# An antibody Fv against an aminotransferase domain

The surface this antibody covers spans several helices, a short strand and the loops beside them, mixing small hydrophobic patches with charged side chains and exposed backbone. It belongs to an aminotransferase class I/class II large domain-containing protein from Gammaproteobacteria.

Target sequence: MIRQFRQGAEQIGLQLMDSFTPIQPILVGDSARAVRLSQMLRERGVMVSAIRPPTVPAGSARLRVTLSAAHSEAQVQLLLSALADCFSELQAEPSHA

Starting Fv: VH: EVQLQQSGPELVQPGASVKISCKTSGYNFNLQTMHWVKQSHGKSLEWIGGIYIRKGKTSYKQSFKDKATLTVDKSSSTAYMELNSLTSEDSAVYYCATNGGKYWGQGTLVTVSA VL: DILLTQSPAILSVSPGERVSFSCRASQSVSNYFHWFQQRINGSPRLLIEYATSLASGIPSRFSGSGSGTDFTLTINSVESEDIADYYCQQFNYYSSTFGSGTKLEIK

All structures, and all effects on binding, are computed rather than measured. Antibody residues are marked VH or VL and numbered sequentially along each chain; unmarked residues are the target's. Each step mutates the reference, the best design so far.

## The Q15 loop and the D85 helix

What happens with VL Y50D and VL F91Y? VL Y50 hydrogen-bonds to the G13 backbone and rests on Q15, while VL F91 grazes Q91. Predicted binding is sharply reduced. No reliable pose emerges, so contacts cannot show which mutation is responsible.

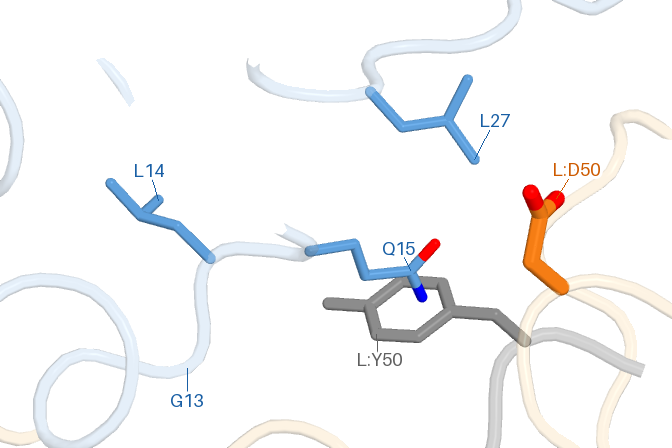
VL Y50D near G13, Q15 and L27, with the old side chain gray, the new one orange and target residues blue. Here and below, any dashes link polar atoms that lie close in one sampled model; the text goes by what most predictions agree on, which may be fewer bonds.

How does VH Y52E fare with VL Y93I? VH Y52 lies across A84, D85 and S88, hydrogen-bonding to the side chain and backbone of D85. VL Y93 contacts R33, F87 and Q91. By the model, this variant is far less likely to bind, and its placement is uncertain. Glutamate may be repelled by D85.

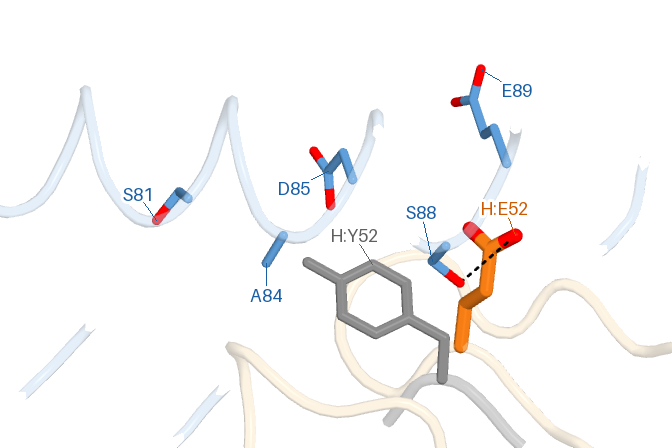
VH Y52E beside A84, D85 and S88.

What about the opposite charge, VH Y52K, with VL S30T? VH Y52 sits on the D85 helix, and VL S30 has no stable contact. The modelled interface deteriorates severely, leaving no dependable pose. A positive charge near D85 apparently cannot replace the ring and its hydroxyl.

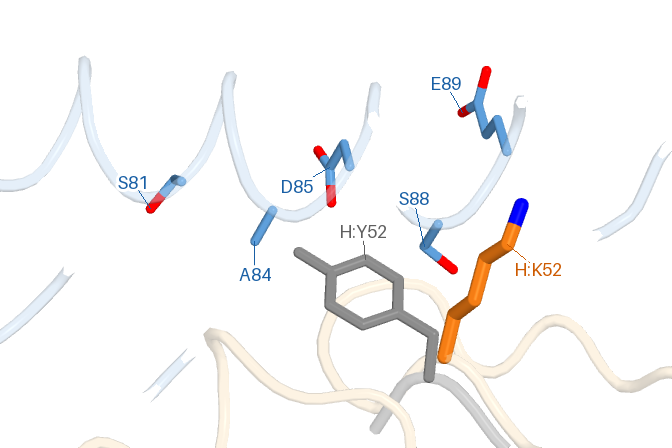
VH Y52K facing D85, S88 and E89.

What follows from VH N99L and VL Y50K? VH N99 hydrogen-bonds to the I12 backbone, and VL Y50 meets G13 and Q15. Predicted binding falls steeply, and the model cannot settle on an arrangement. Lost backbone bonds may contribute, but the two effects cannot be separated.

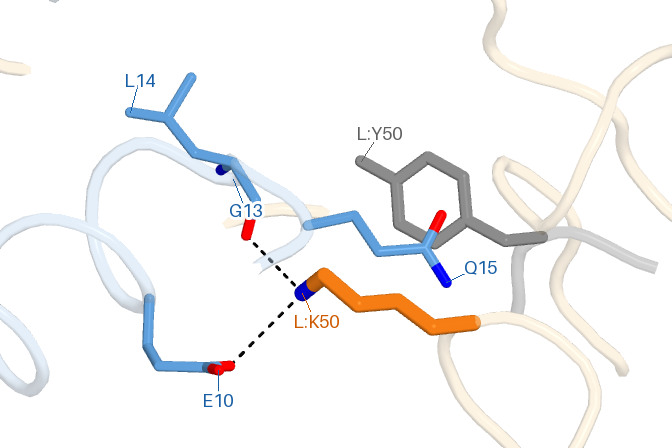
VL Y50K near E10, G13 and Q15.

How do VH Y52W and VL Y94M compare with the reference? VH Y52 covers A84, D85 and S88; VL Y94 lies against R33, E93, P94 and S95. Predicted binding is reduced, with no clear pose. Tryptophan keeps an aromatic face, but its bulk and missing hydroxyl may suit the helix less well.

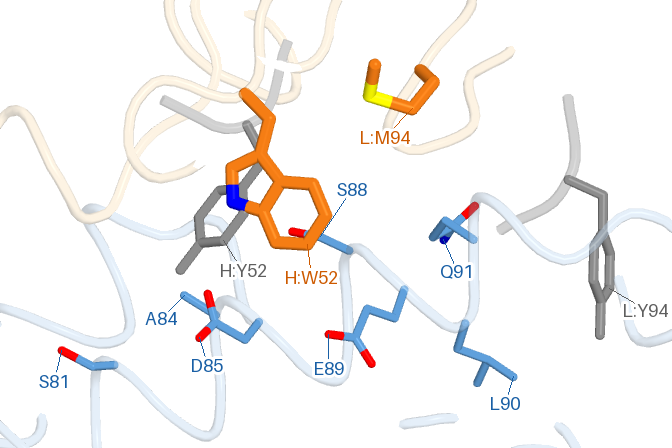
VH Y52W and VL Y94M with A84, D85, S88 and Q91.

What do VH Y52R and VL Y50L do together? These tyrosines hydrogen-bond to D85 and the G13 backbone, respectively. The model makes binding much less likely and offers no trustworthy placement. Removing a ring from each side of the site may cost too much, and the starting design remains the reference.

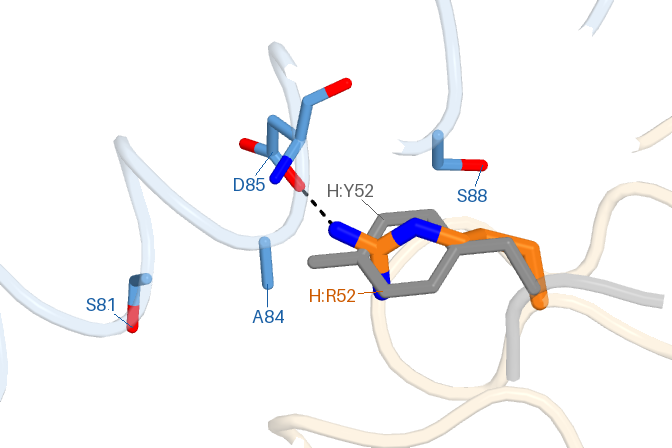
VH Y52R beside S81, A84, D85 and S88.

## The first helix and the rim of the site

What comes of VH Y27R with VH G100N? VH Y27 only brushes Q11, and VH G100 makes no lasting contact. Predicted binding is improved, and both mutations enter the reference.

VH R27 forms a salt bridge with E73, while VH N100 just reaches G13. VH N28 gains a hydrogen bond to Q11 and VH L31 reaches A84, although the bonds from VH Q32 to Q11 and VL N31 to Q15 disappear. The new charge pair is one plausible contributor.

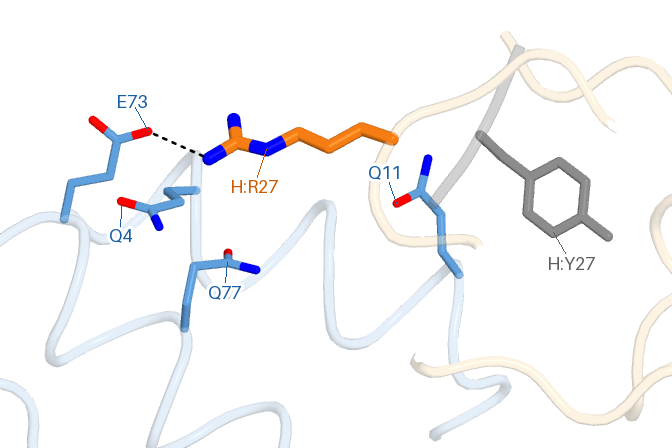
VH Y27R near Q11, E73 and Q77.

How does the site respond to VH L31F and VH R54W? VH L31 nestles among I12, L80, S81 and A84, while VH R54 touches S81 and pairs with D85. The modelled interface deteriorates greatly, and no convincing pose remains. The rings may crowd the helix, and tryptophan cannot keep the salt bridge.

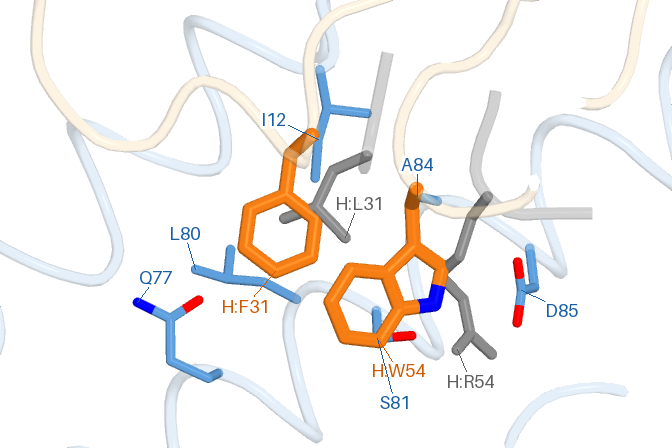
VH L31F and VH R54W with I12, L80, S81, A84 and D85.

What is the effect of VL N31I with VL Y94D? VL N31 skims V28 and G29, and VL Y94 rests on P94 and S95. This design is more likely to bind, by the model, and becomes the reference.

VL I31 packs against G29, whereas VL D94 makes only glancing contact with Q91. VL S30 and VL Y32 now engage D30, and VH Q32 regains its bond to the Q11 backbone, though VH K102 loses its salt bridge to E10. Closer seating around G29 and D30 may explain the gain.

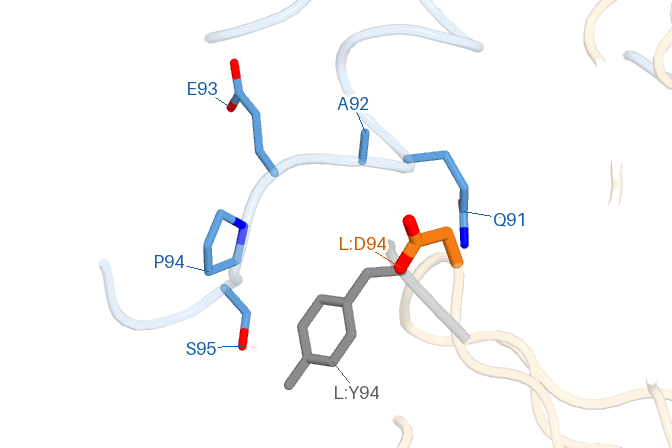
VL Y94D beside the stretch from Q91 to S95.

Where do VL Y50T and VL S95Q lead? VL Y50 now lies on Q15 and L27, while VL S95 has no consistent partner. The modelled interface improves, and both mutations are carried forward.

VL T50 both touches Q15 and hydrogen-bonds to it. VL Q95 has no consistent partner either, but neighbouring VL D94 settles against A92 and E93, bonding backbone to backbone with E93. A short hydroxyl side chain may suit Q15 in a way that aspartate, lysine and leucine do not, although none is tested alone.

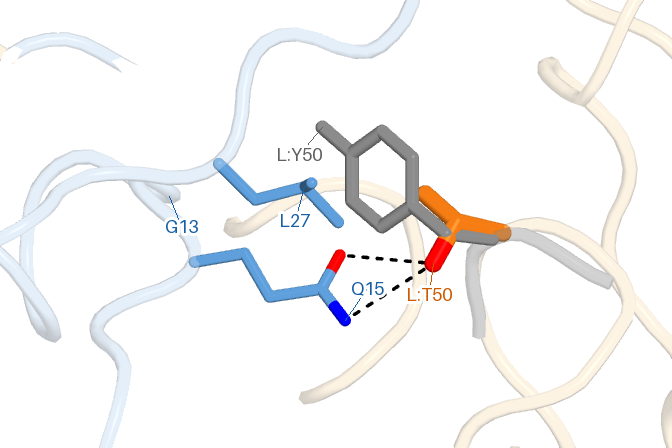
VL Y50T with G13, Q15 and L27.

What if VH Q32L accompanies the reversal VL Q95S? VH Q32 contacts Q11 and I12, while VL Q95 has no regular contact. Predicted binding is essentially unchanged, so the reference stays. VH L32 keeps only I12, VH V2 picks up Q11, and VH N99 shifts its backbone bonding from E10 and Q11 to I12. These exchanges seem to balance.

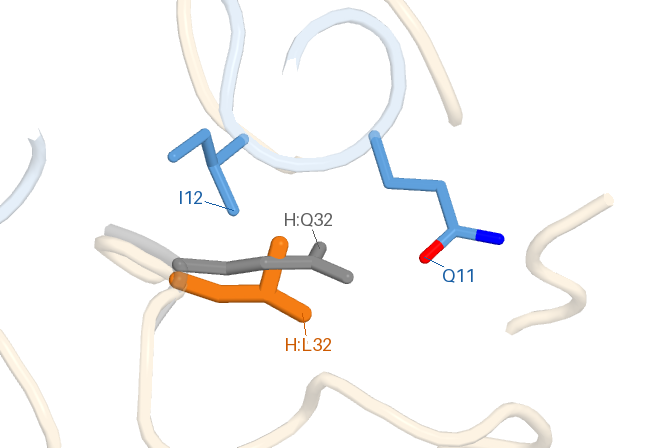
VH Q32L next to Q11 and I12.

## The long helix, its tail and the strand

What results from VH Y52S and VL Y93F? VH Y52 covers the helix and bonds to D85. VL Y93 leans on P94 and S95, and its backbone bonds to Q91. Predicted binding is greatly reduced. VH S52 has no stable hold on the target, and VL F93 keeps only the Q91 bond. Packing lost at both helix and tail probably adds up.

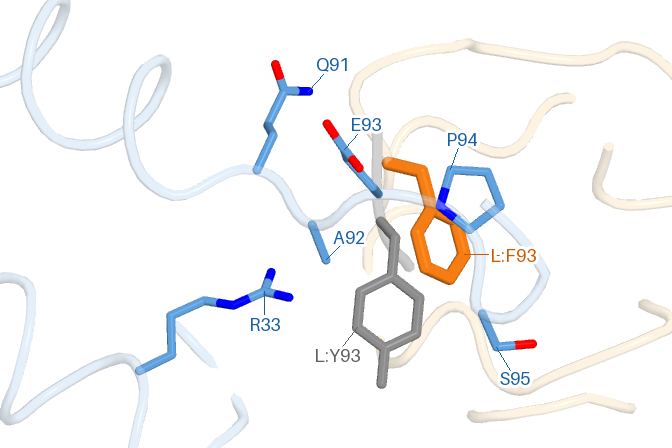
VL Y93F near R33, Q91, P94 and S95.

How do VH N99M and VL Y32H play out? VH N99 bonds to the E10 and Q11 backbone. VL Y32 lies against D30 and R33, bonding to R33 and the backbone of V28 and D30. The modelled interface deteriorates markedly. VH M99 touches E10 and Q11 without bonding, and VL H32 retains only the V28 bond. Nearby bonds to D30 and Q15 also vanish, suggesting a loosened polar network.

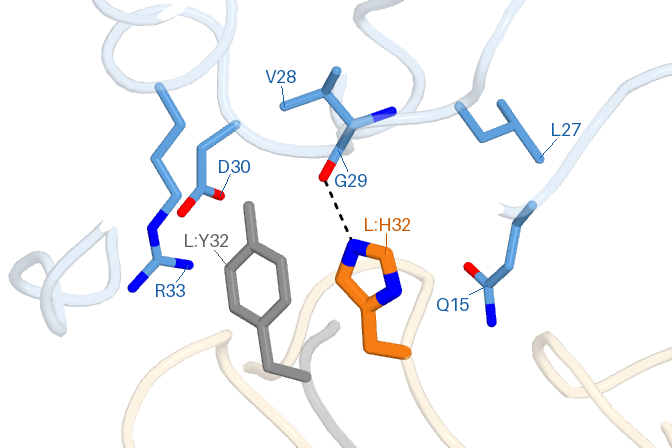
VL Y32H beside V28, D30 and R33.

What changes with VH L31I and the framework mutation VL E49Y? VH L31 sits among I12, L80, S81 and A84, and VL E49 touches Q15. By the model, binding becomes far less likely, and the pose is unresolved. Isoleucine's branch near the backbone may fit poorly, or tyrosine may crowd Q15.

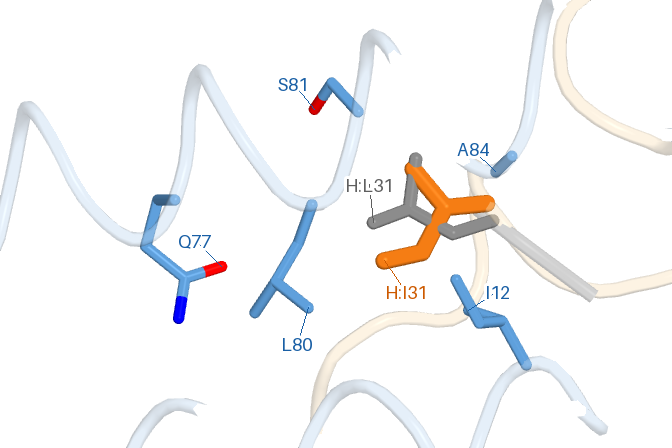
VH L31I among I12, L80, S81 and A84.

What does removing two hydroxyls, through VH Y52F and VL S30G, do? The original residues hydrogen-bond to D85 and D30, respectively. Predicted binding is reduced. VH F52 still covers A84, D85 and S88 but forms no hydrogen bonds, and VL G30 loses steady contact. Ring packing alone appears unable to make up for the missing bonds.

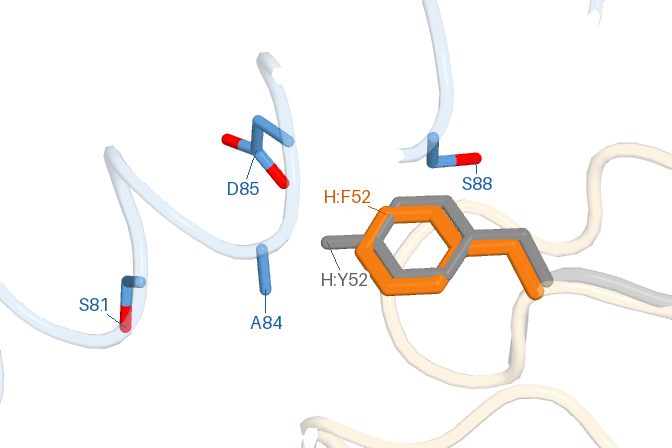
VH Y52F against A84, D85 and S88.

## Around G29 and I12

How does VH Q32L behave alongside VL I31N? VH Q32 rests on Q11 and I12, and VL I31 on G29. The modelled interface deteriorates. VH L32 again keeps I12, while VL N31 only grazes V28, G29 and G59, and VL S30 loses its D30 bond. Since VH Q32L is tolerated in its earlier pairing, losing the isoleucine is the likelier cause.

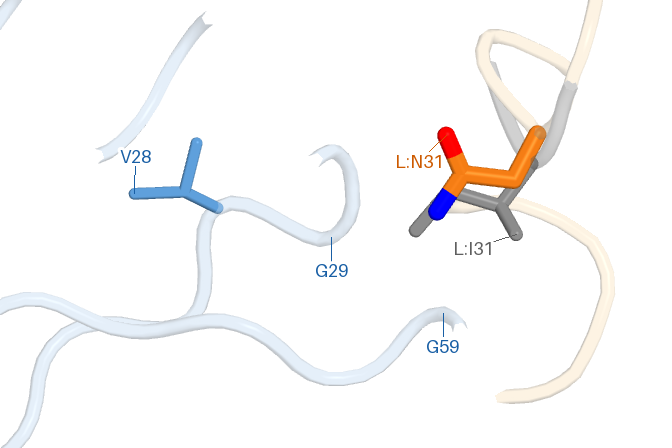
VL I31N near V28, G29 and G59.

What happens when VL S30N joins VL Y32H? VL S30 bonds to D30, and VL Y32 engages V28, D30 and R33. The variant is less likely to bind, by the model. VL N30 rests on G29 instead, and VL H32 again keeps only the V28 bond. Both histidine variants suggest that this position needs tyrosine's reach.

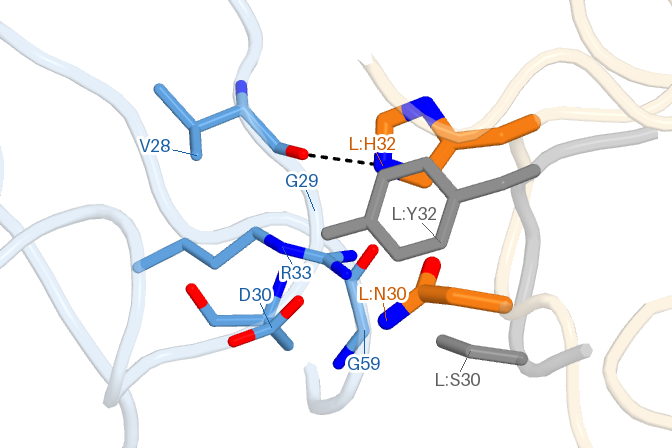
VL Y32H and VL S30N with V28, G29, D30 and R33.

What do VH K55N and VH N99L bring? VH K55 pairs with D85 but lies near the like-charged R44; VH N99 bonds to the E10 and Q11 backbone. Predicted binding stays about the same, and the reference is kept.

VH N55 has no steady contact, and VH L99 lies on Q11 and I12. Relief from repulsion may offset the lost salt bridge, and packing may replace the hydrogen bonds. This tolerance casts suspicion on the VL mutations in the earlier steps involving VH N99.

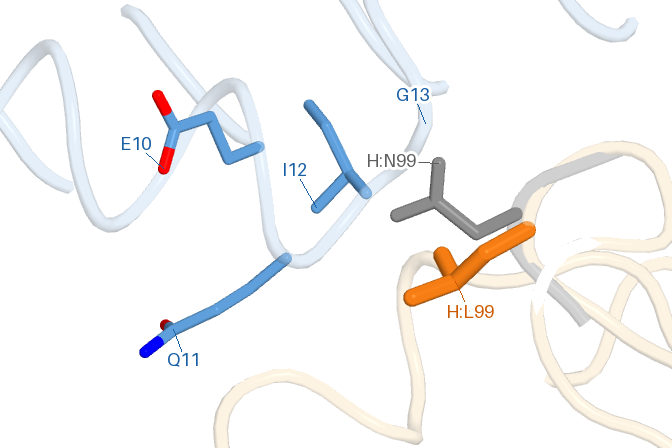
VH N99L beside E10, Q11, I12 and G13.

## The whole interface

The best design carries VH Y27R and VH G100N, with VL N31I, VL Y50T, VL Y94D and VL S95Q. Its predicted binding is greatly improved over the start, though confidence in the modelled interface is moderate.

Its sequence: VH: EVQLQQSGPELVQPGASVKISCKTSGRNFNLQTMHWVKQSHGKSLEWIGGIYIRKGKTSYKQSFKDKATLTVDKSSSTAYMELNSLTSEDSAVYYCATNNGKYWGQGTLVTVSA VL: DILLTQSPAILSVSPGERVSFSCRASQSVSIYFHWFQQRINGSPRLLIETATSLASGIPSRFSGSGSGTDFTLTINSVESEDIADYYCQQFNYDQSTFGSGTKLEIK

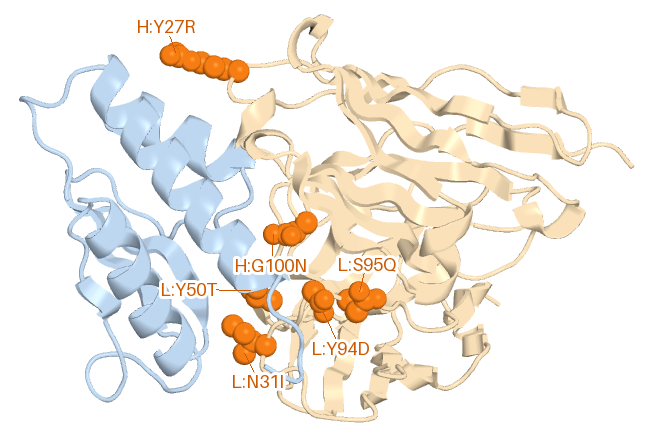
The final complex, with the target pale blue, the binder pale orange and side chains that differ from the start as orange spheres.

Because mutations come in pairs, preferences at single positions remain inferences. On the long helix, the predictions favor tyrosine at VH 52, offering both a ring and a hydroxyl, with leucine at VH 31 and a positive partner for D85 at VH 54. Around G29, D30 and R33, they favor serine at VL 30, hydrophobic isoleucine at VL 31 and tyrosine at VL 32. Small, polar VL T50 suits Q15, while VL Y93 and VL D94 follow the tail through packing and backbone bonds.

VH 32 and VH 99 appear more permissive, each accepting leucine in one pairing. The predictions argue against replacing VH Y52 or VL Y93, reshaping VH L31, shortening VL Y32, placing a charge at VL 50, or adding bulky rings at VH 54 and VL 49.